Designing a minibinder against Darcynin 1

This site on Darcynin 1 poses a mixed chemical problem. Greasy and aromatic side chains lie beside acids, bases and the polar backbone of a strand. A binder has to cover the oily parts while compensating any polar group it takes away from water.

The target sequence: MKKTYTILILYRATDLWLSLTREERADVFEKELAPLLNKFSKTLNVRLFDSEAFHAETSDFIIVETSELNDYYYFIEHLRDTSLFGKPYIVLNDIIMGLENGFKDFEENEA

The starting binder, 65 residues with two helices facing the site: HEETEEERRIRNKRESLEVELRSLEKQYAYYKENPGKGRGEGPEELLAFMESVMKLLRAELAALQ

Predicted complex (target, then binder):
């Protein structure tokens, strides 16, 4: 059974993003992010948190779940070329990678 | 301002690549320094992936220089 990996992308909104109207933010999502999410939708399960807001005064995050790690790399590669990172509208703070259910797999193998 | 839009995009791309690389270097070093304790050695596939990505990130950073 294929292992599932989880990647946390931690970021924060910039003042430039916060100055946009709701309509302008929706336009960025539709033109830049949505096509990328659709391109990888078969192999990456991407969950956006506080999507309306990018307005949080603290770090926000995206969760990516996948069994195809190379597709995650291609996703982040394309994401870096969007206006989200180019203007920038967001600033990357950290990336954390983990293995789902690693403790369970370890315990089962030991038995 | 003296920085062009293209120069800004390149600077921001470099900064994002540096964060990615720094993040992976820390996680990789932690796993290498803590092999086998508790939950075993960690996932071999993930560590190999981290090595591959760090190489790609370093190459991309060098190309942007």
């Amino acid at each position: 059974m294929k292992k599932t990996y989880t990647i946390l992308i931690l970021y924060r909104a910039t003042d430039l993003w916060l100055s946009l109207t709701r309509e302008e933010r929706a336009d960025v999502f539709e033109k830049e992010l949505a096509p990328l999410l659709n391109k990888f939708s078969k192999t990456l399960n991407v969950r956006l948190f506080d999507s309306e807001a990018f307005h949080a005064e603290t770090s926000d995050f995206i969760i990516v779940e996948t069994s195809e790690l190379n597709d995650y790399y291609y996703f982040i590669e394309h994401l870096r070329d969007t206006s989200l990172f180019g203007k920038p509208y967001i600033v990357l703070n950290d990336i954390i990678m983990g293995l789902e259910n690693g403790f369970k797999d370890f315990e089962e193998n030991e038995a | 301002h003296e920085e062009t839009e293209e120069e800004r995009r390149i600077r921001n791309k470099r900064e994002s690549l540096e964060v990615e690389l720094r993040s992976l270097e820390k996680q990789y070093a932690y796993y290498k320094e803590n092999p086998g304790k508790g939950r075993g050695e960690g996932p071999e596939e993930l560590l190999a992936f981290m090595e591959s990505v760090m190489k790609l990130l370093r190459a991309e950073l060098a190309a942007l220089q």

All structures here are predictions, and every effect on binding is computed from them rather than measured. Each variant is made from the running best, initially the starting binder, and its swaps carry forward only if it scores higher. Swapped residues are the binder's, and their contact partners are the target's.

1. What do S16A, Q27M and L57F do? In helix 1, Ser16 touches the target's Phe85, and Gln27 hydrogen-bonds to the backbone of Ile95 and Met97. In helix 2, Leu57 grazes Tyr73 and Arg80. Result: The variant scores below the start. The binder shifts, and although Ala16 reaches Leu92 and Phe57 meets Tyr73, Met27 loses the backbone bonds, a likely cost.

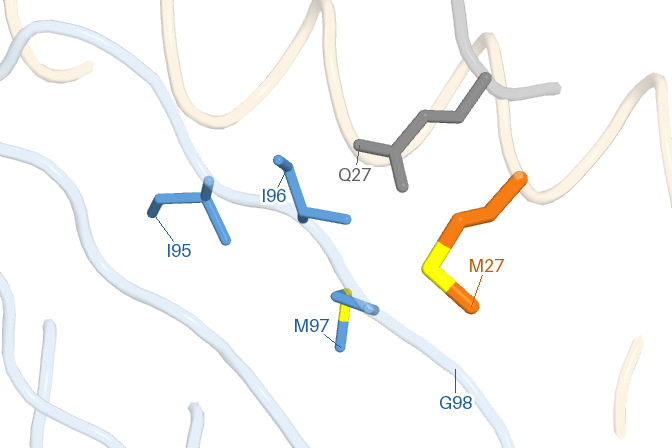
Q27M beside target Ile95, Ile96 and Met97, with the old side chain gray, the new one orange and target residues blue. These views use one predicted model apiece and draw its polar contacts as dashes; a bond that most other predictions lack is treated as absent in the text.

2. How about S23R, E45F and L56E? Ser23 hydrogen-bonds to the target's Asp94 and Ile95 backbone, Glu45 bonds to Tyr5, and Leu56 rests against Tyr73. Result: The calculation strongly disfavors them. No reliable complex emerges, so contacts cannot identify the cause.

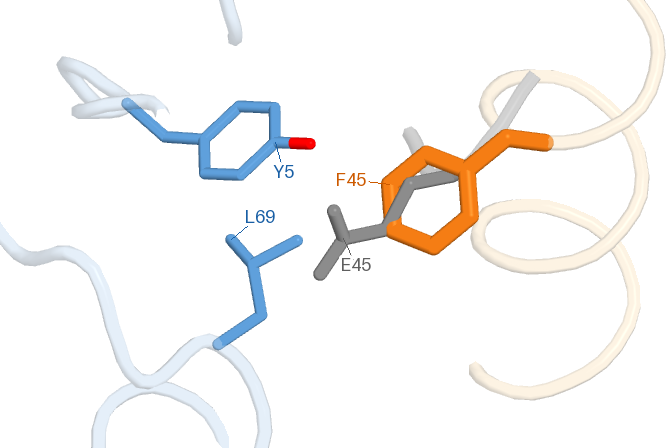
E45F laid onto the earlier design's pose, near target Tyr5 and Leu69.

3. What follows from L24Q, R39F and L46W? Leu24 and Leu46 both touch the target's Met97, Leu46 also meets Tyr5, and Arg39 in the binder's loop skims Phe103. Result: This scores far below the running best. Phe39 reaches Leu99 and Trp46 adds Leu69, but Gln24 makes little contact. The binder's Glu45 and Phe49 also lose some packing, perhaps crowded by the tryptophan.

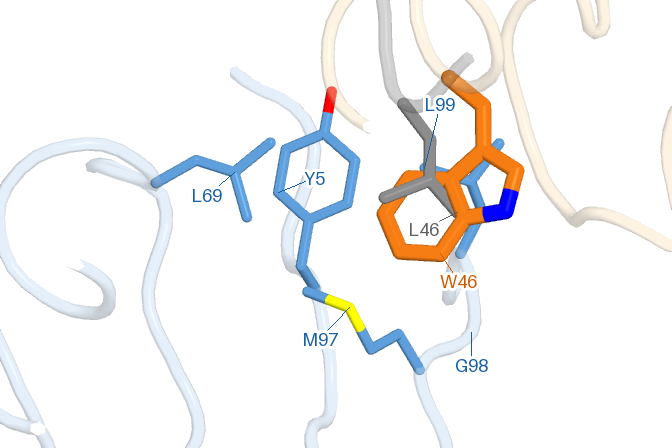
L46W among target Tyr5, Leu69 and Met97.

4. How do N12V, V19Y and R39M fare? Asn12 bonds to the target's Gly86 backbone and touches Pro88, Val19 sits against Leu92 and Asn93, and Arg39 is peripheral. Result: The set is computed to be very unfavorable. The binder's placement becomes uncertain, leaving no contacts to interpret.

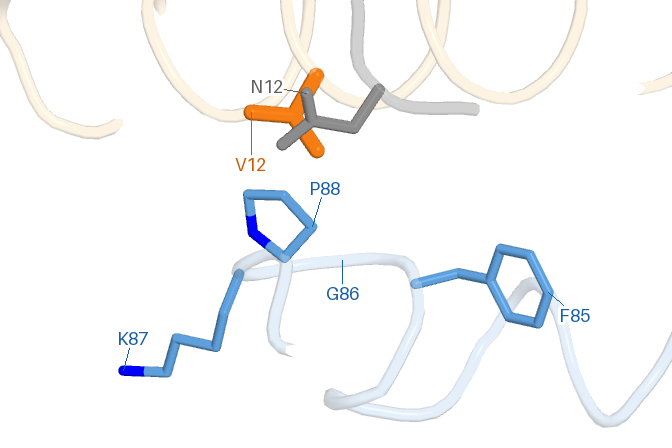
N12V beside target Gly86, Lys87 and Pro88.

5. What about N12A, P43E and L47A? Asn12 holds that same target loop, Pro43 touches Leu99, and Leu47 has no lasting partner. Result: The variant scores above the start and becomes the running best. Ala12 gives up the hydrogen bond but keeps Pro88, Glu43 keeps Leu99, and the binder's Arg8 settles against Lys87 and Pro88. Small, helix-friendly alanine may help seat helix 1, though no swap is isolated.

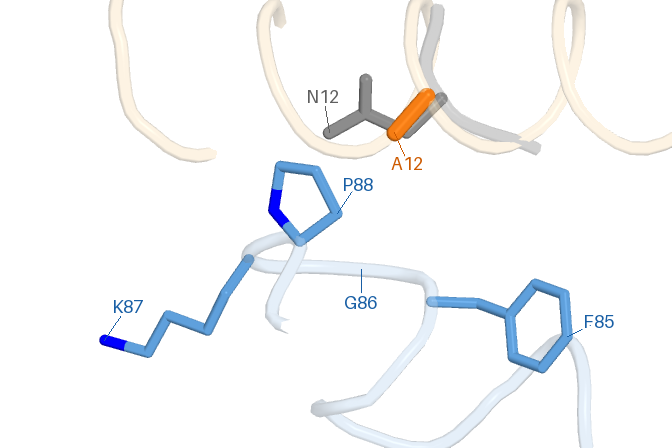
N12A beside target Gly86, Lys87 and Pro88.

6. What happens with L17A, E20K and L46M? Leu17 leans on the target's Arg80, Glu20 forms a salt bridge with it, and Leu46 nestles among Tyr5, Leu69, Met97 and Gly98. Result: The calculation disfavors this variant. Ala17 hardly reaches Arg80, Met46 loses Gly98, and Lys20 replaces the bridge with a probably unwelcome positive charge.

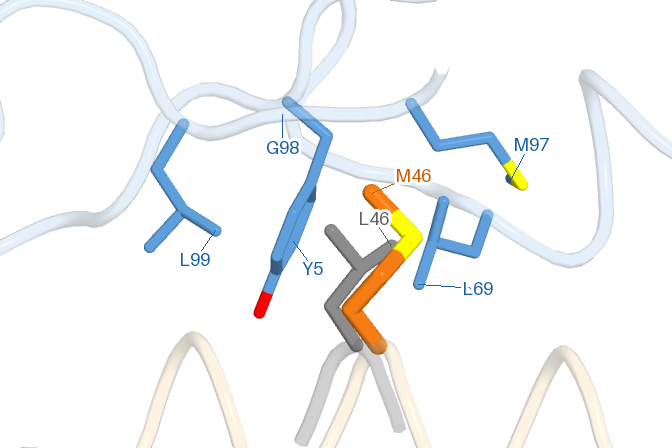
L46M among target Tyr5, Leu69, Met97 and Gly98.

7. Where do E5W, R8H and L56M lead? The binder's Glu5 pairs with the target's Lys87, Arg8 bonds to that lysine's backbone and touches Pro88, and Leu56 meets Tyr73. Result: The variant scores far below the running best. Trp5 touches Lys87 without a salt bridge, and His8 keeps the backbone bond but loses Pro88. Met56 retains Tyr73, so suspicion falls on the weakened loop contacts.

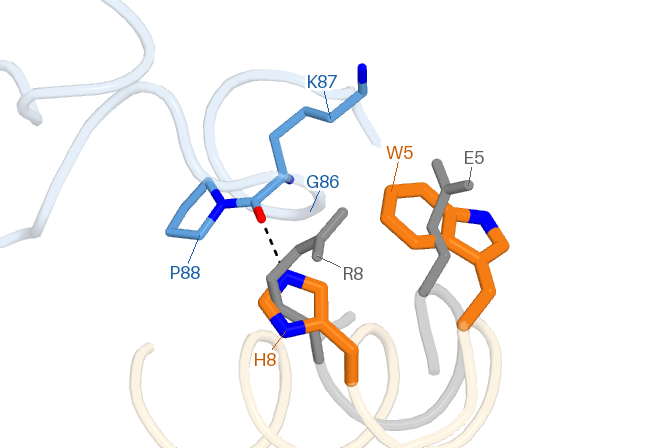
R8H and E5W near target Gly86, Lys87 and Pro88.

8. What if three acids turn hydrophobic through E5I, E20I and E60M? Glu5 pairs with the target's Lys87, and Glu20 and Glu60 with Arg80. Result: This is computed to be strongly unfavorable. The salt bridges vanish, and Ile20's contact with Leu92 and Ile95 apparently cannot compensate.

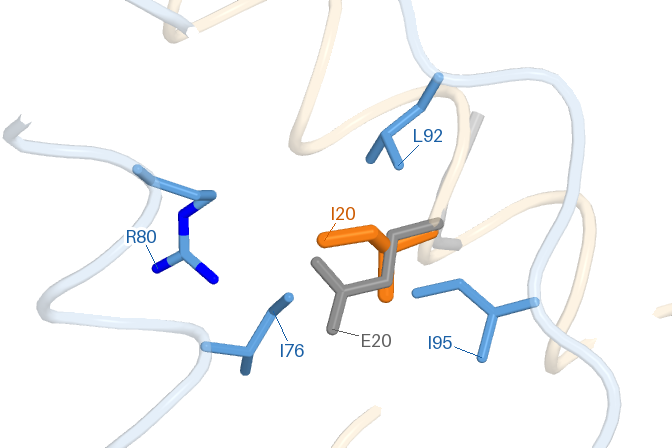
E20I near target Arg80, Leu92 and Ile95.

9. What comes of S23P, Q27V and G42W? Ser23 and Gln27 hydrogen-bond to the target's strand, while Gly42 only brushes Lys3, Tyr5 and Leu99. Result: The calculation heavily disfavors the set and finds no dependable binding geometry. Neither proline nor valine can supply those side-chain bonds, and proline may also distort helix 1.

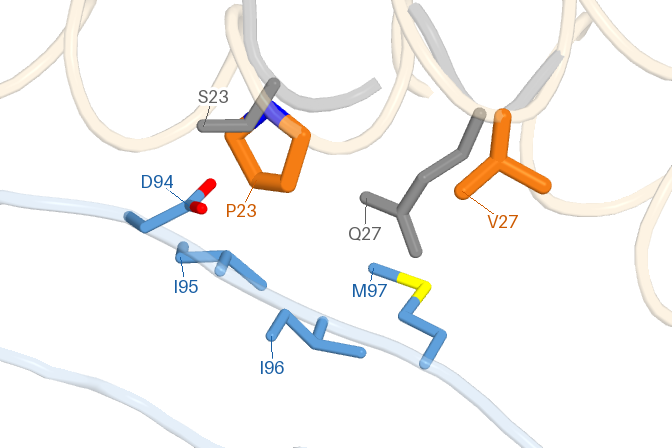
S23P and Q27V laid onto the earlier design's pose, along target Asp94 to Met97.

10. How do the aromatic swaps S16Y, F49W and L56Y compare? Ser16 touches the target's Phe85, Phe49 sits among Leu69, Tyr72, Tyr73 and Met97, and Leu56 meets Tyr73. Result: The variant scores about level with the running best and is not kept. Tyr16 adds Ile76, Arg80 and Leu92, and Trp49 bonds to the Leu69 backbone. Losses may cancel these gains, as Tyr56 nearly leaves Tyr73 and the binder's Glu5 loses its bridge.

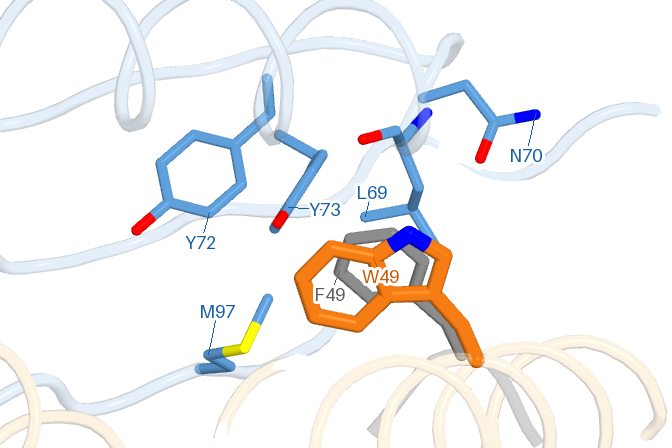
F49W among target Leu69, Tyr72, Tyr73 and Met97.

11. What do K13Y, L46R and L56M bring? Lys13 pairs with the target's Asp81, Leu46 occupies the patch around Met97, and Leu56 touches Tyr73. Result: They score far below the running best. Tyr13 trades its salt bridge for contact with Arg80. Arg46 bonds to the Met97 backbone but loses Leu69 and Gly98, and its charge probably suits this oily patch poorly.

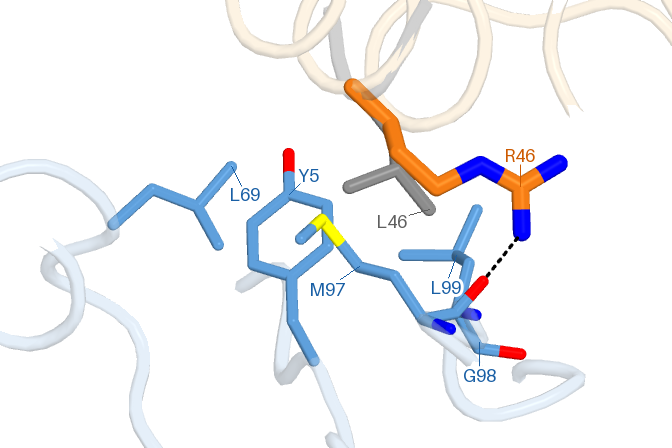
L46R among target Tyr5, Leu69 and Met97.

12. What is the effect of K13R and G42H? Lys13 bridges to the target's Asp81, and Gly42, early in helix 2, scarcely reaches Lys3, Tyr5 and Leu99. Result: The pair is favored by the calculation and carries forward. Arg13 keeps the bridge despite lying near Arg80, while His42 rests against the residues glycine only skimmed. Filling that space plausibly helps, though either swap could contribute.

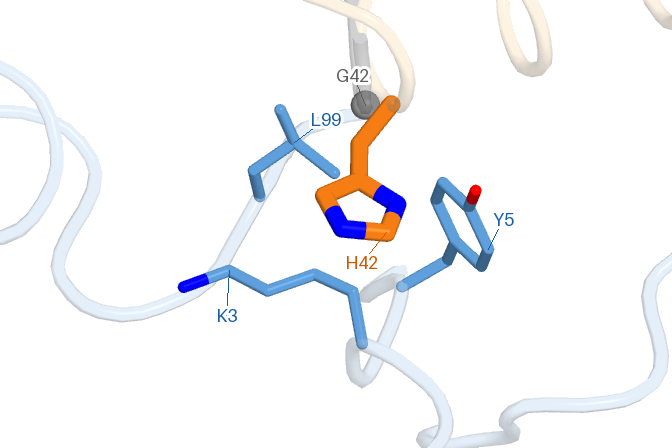
G42H beside target Lys3, Tyr5 and Leu99.

13. How does the design respond to R13A, E20N and S23G? Arg13 pairs with the target's Asp81, Glu20 with Arg80, and Ser23 bonds to Asp94 and Ile95. Result: The change is computed to be highly unfavorable. No trustworthy pose remains, possibly because several polar anchors on helix 1 go at once.

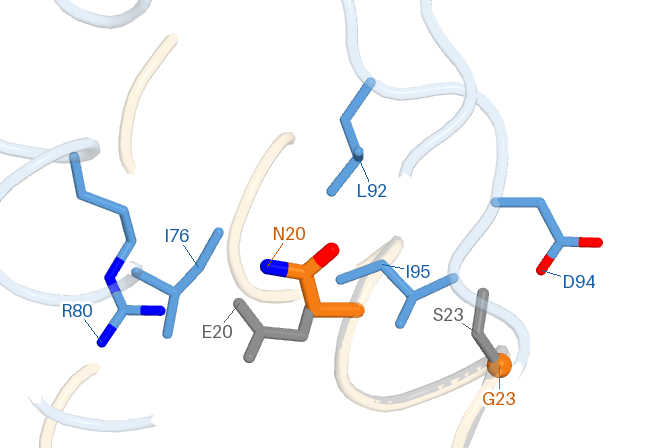
E20N and S23G laid onto the earlier design's pose, near target Arg80, Asp94 and Ile95.

14. And S16I with E20Q? Ser16 lies against the target's Phe85, while Glu20 pairs with Arg80 and touches Ile95. Result: This variant scores far below the running best. Ile16 adds Arg80 and Leu92, but neutral Gln20 offers Arg80 only a hydrogen bond, and the binder's Glu5, Arg8 and Arg9 shed contacts. Lost charge, added bulk or both may be responsible.

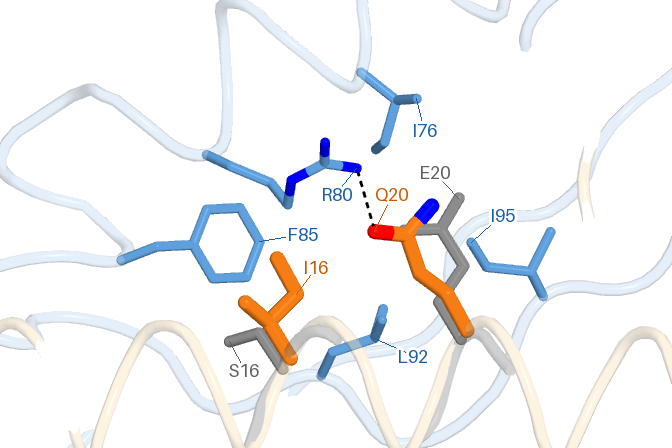
E20Q and S16I near target Arg80, Phe85, Leu92 and Ile95.

15. What changes with H42V and F49N? His42 covers the target's Lys3, Tyr5 and Leu99, and Phe49 contacts Leu69, Tyr72, Tyr73 and Met97. Result: The calculation disfavors the pair. The binder shifts, Val42 finds no stable partner, and Asn49 keeps only Leu69 while bonding to Tyr5. Both rings likely supplied useful packing.

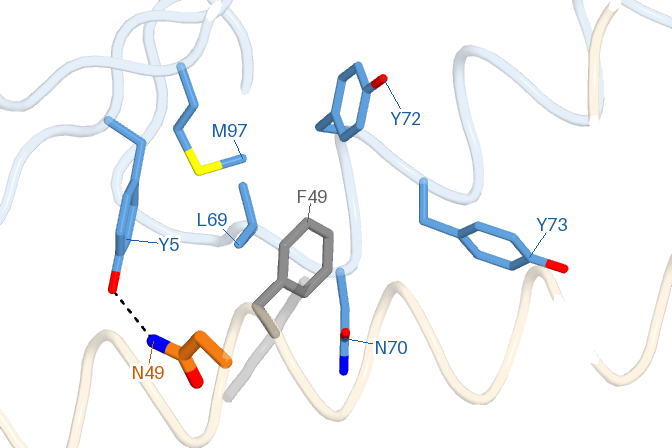
F49N near target Tyr5, Leu69, Tyr72 and Tyr73.

16. How do E20D, Y30A and S52E play out? Glu20 engages the target's Arg80 and Ile95, whereas Tyr30 and Ser52 make no consistent contact. Result: The set is computed to be favorable and joins the running best. Asp20 keeps both partners, the binder's Ser16 gains a hydrogen bond to Arg80, and Arg13 adds a salt bridge to Glu77. The shorter acid may tighten this network, although Ala30 and Glu52 could help indirectly.

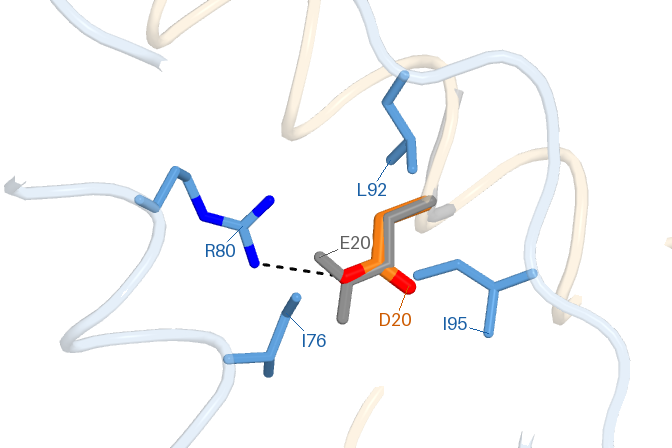
E20D near target Arg80, Leu92 and Ile95.

17. What about L17F, E43R and L56Y? The outgoing residues touch the target's Arg80, Leu99 and Tyr73, respectively. Result: The variant scores below the running best. Phe17 keeps Arg80 and Tyr56 adds a hydrogen bond to Glu77, while Arg43 nearly loses Leu99. These contacts do not clearly explain the decline.

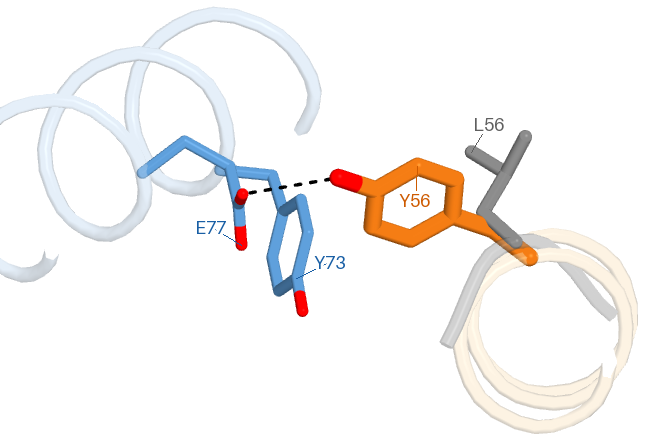
L56Y beside target Tyr73 and Glu77.

18. What do V19F and E45M do? Val19 lies on the target's Leu92 and Asn93, and Glu45 hydrogen-bonds to Tyr5. Result: They are strongly disfavored by the calculation. Phe19 reaches Asp94 and may displace the binder's Ser23, which loses its bond there. Met45 cannot replace the bond to Tyr5, and the binder's His42 loses its packing against that ring.

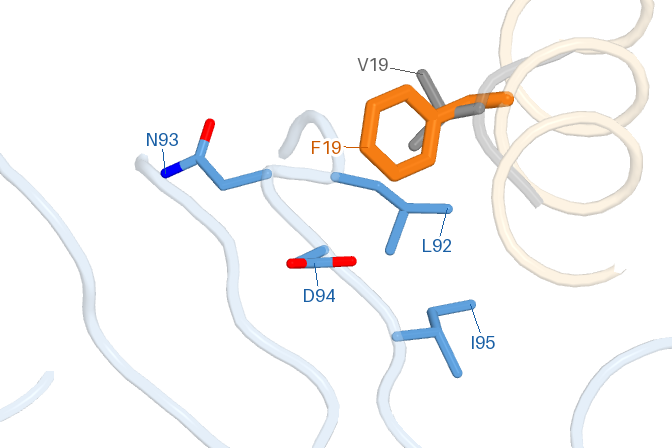
V19F along target Leu92, Asn93, Asp94 and Ile95.

The overall best is variant 16, which scores far above the start and has a confidently predicted interface. It carries N12A, K13R, E20D, Y30A, G42H, P43E, L47A and S52E.

Its sequence: HEETEEERRIRARRESLEVDLRSLEKQYAAYKENPGKGRGEHEEELAAFMEEVMKLLRAELAALQ

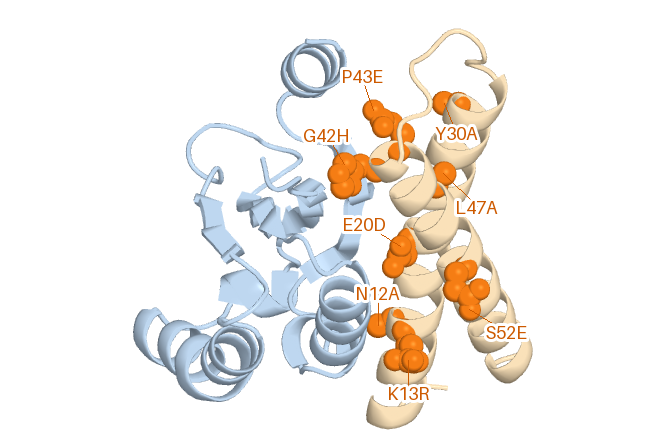
The final complex, with the target pale blue, the binder pale orange and side chains that differ from the start as orange spheres.

What does this target want? Because the swaps come in groups, each preference is an inference. On helix 1, the predictions favor a charged network: an acid at binder position 20 facing Arg80, and a base at 13 reaching Asp81 and Glu77. They also favor the binder's Ser23 and Gln27 for hydrogen bonds to the target's strand, compact Val19 beside them, and Arg8 and Ala12 against the Pro88 loop.

On helix 2, the predictions favor leucine at 46 and an aromatic ring at 49 over the target's Leu69 and Met97, with the binder's His42 and Glu45 bonding to Tyr5. They argue against neutralizing or reversing the charge at 20, placing large rings at 19, putting bulk or charge at 46, and trading the hydrogen bonds at 23, 27 or 45 for hydrophobic contact.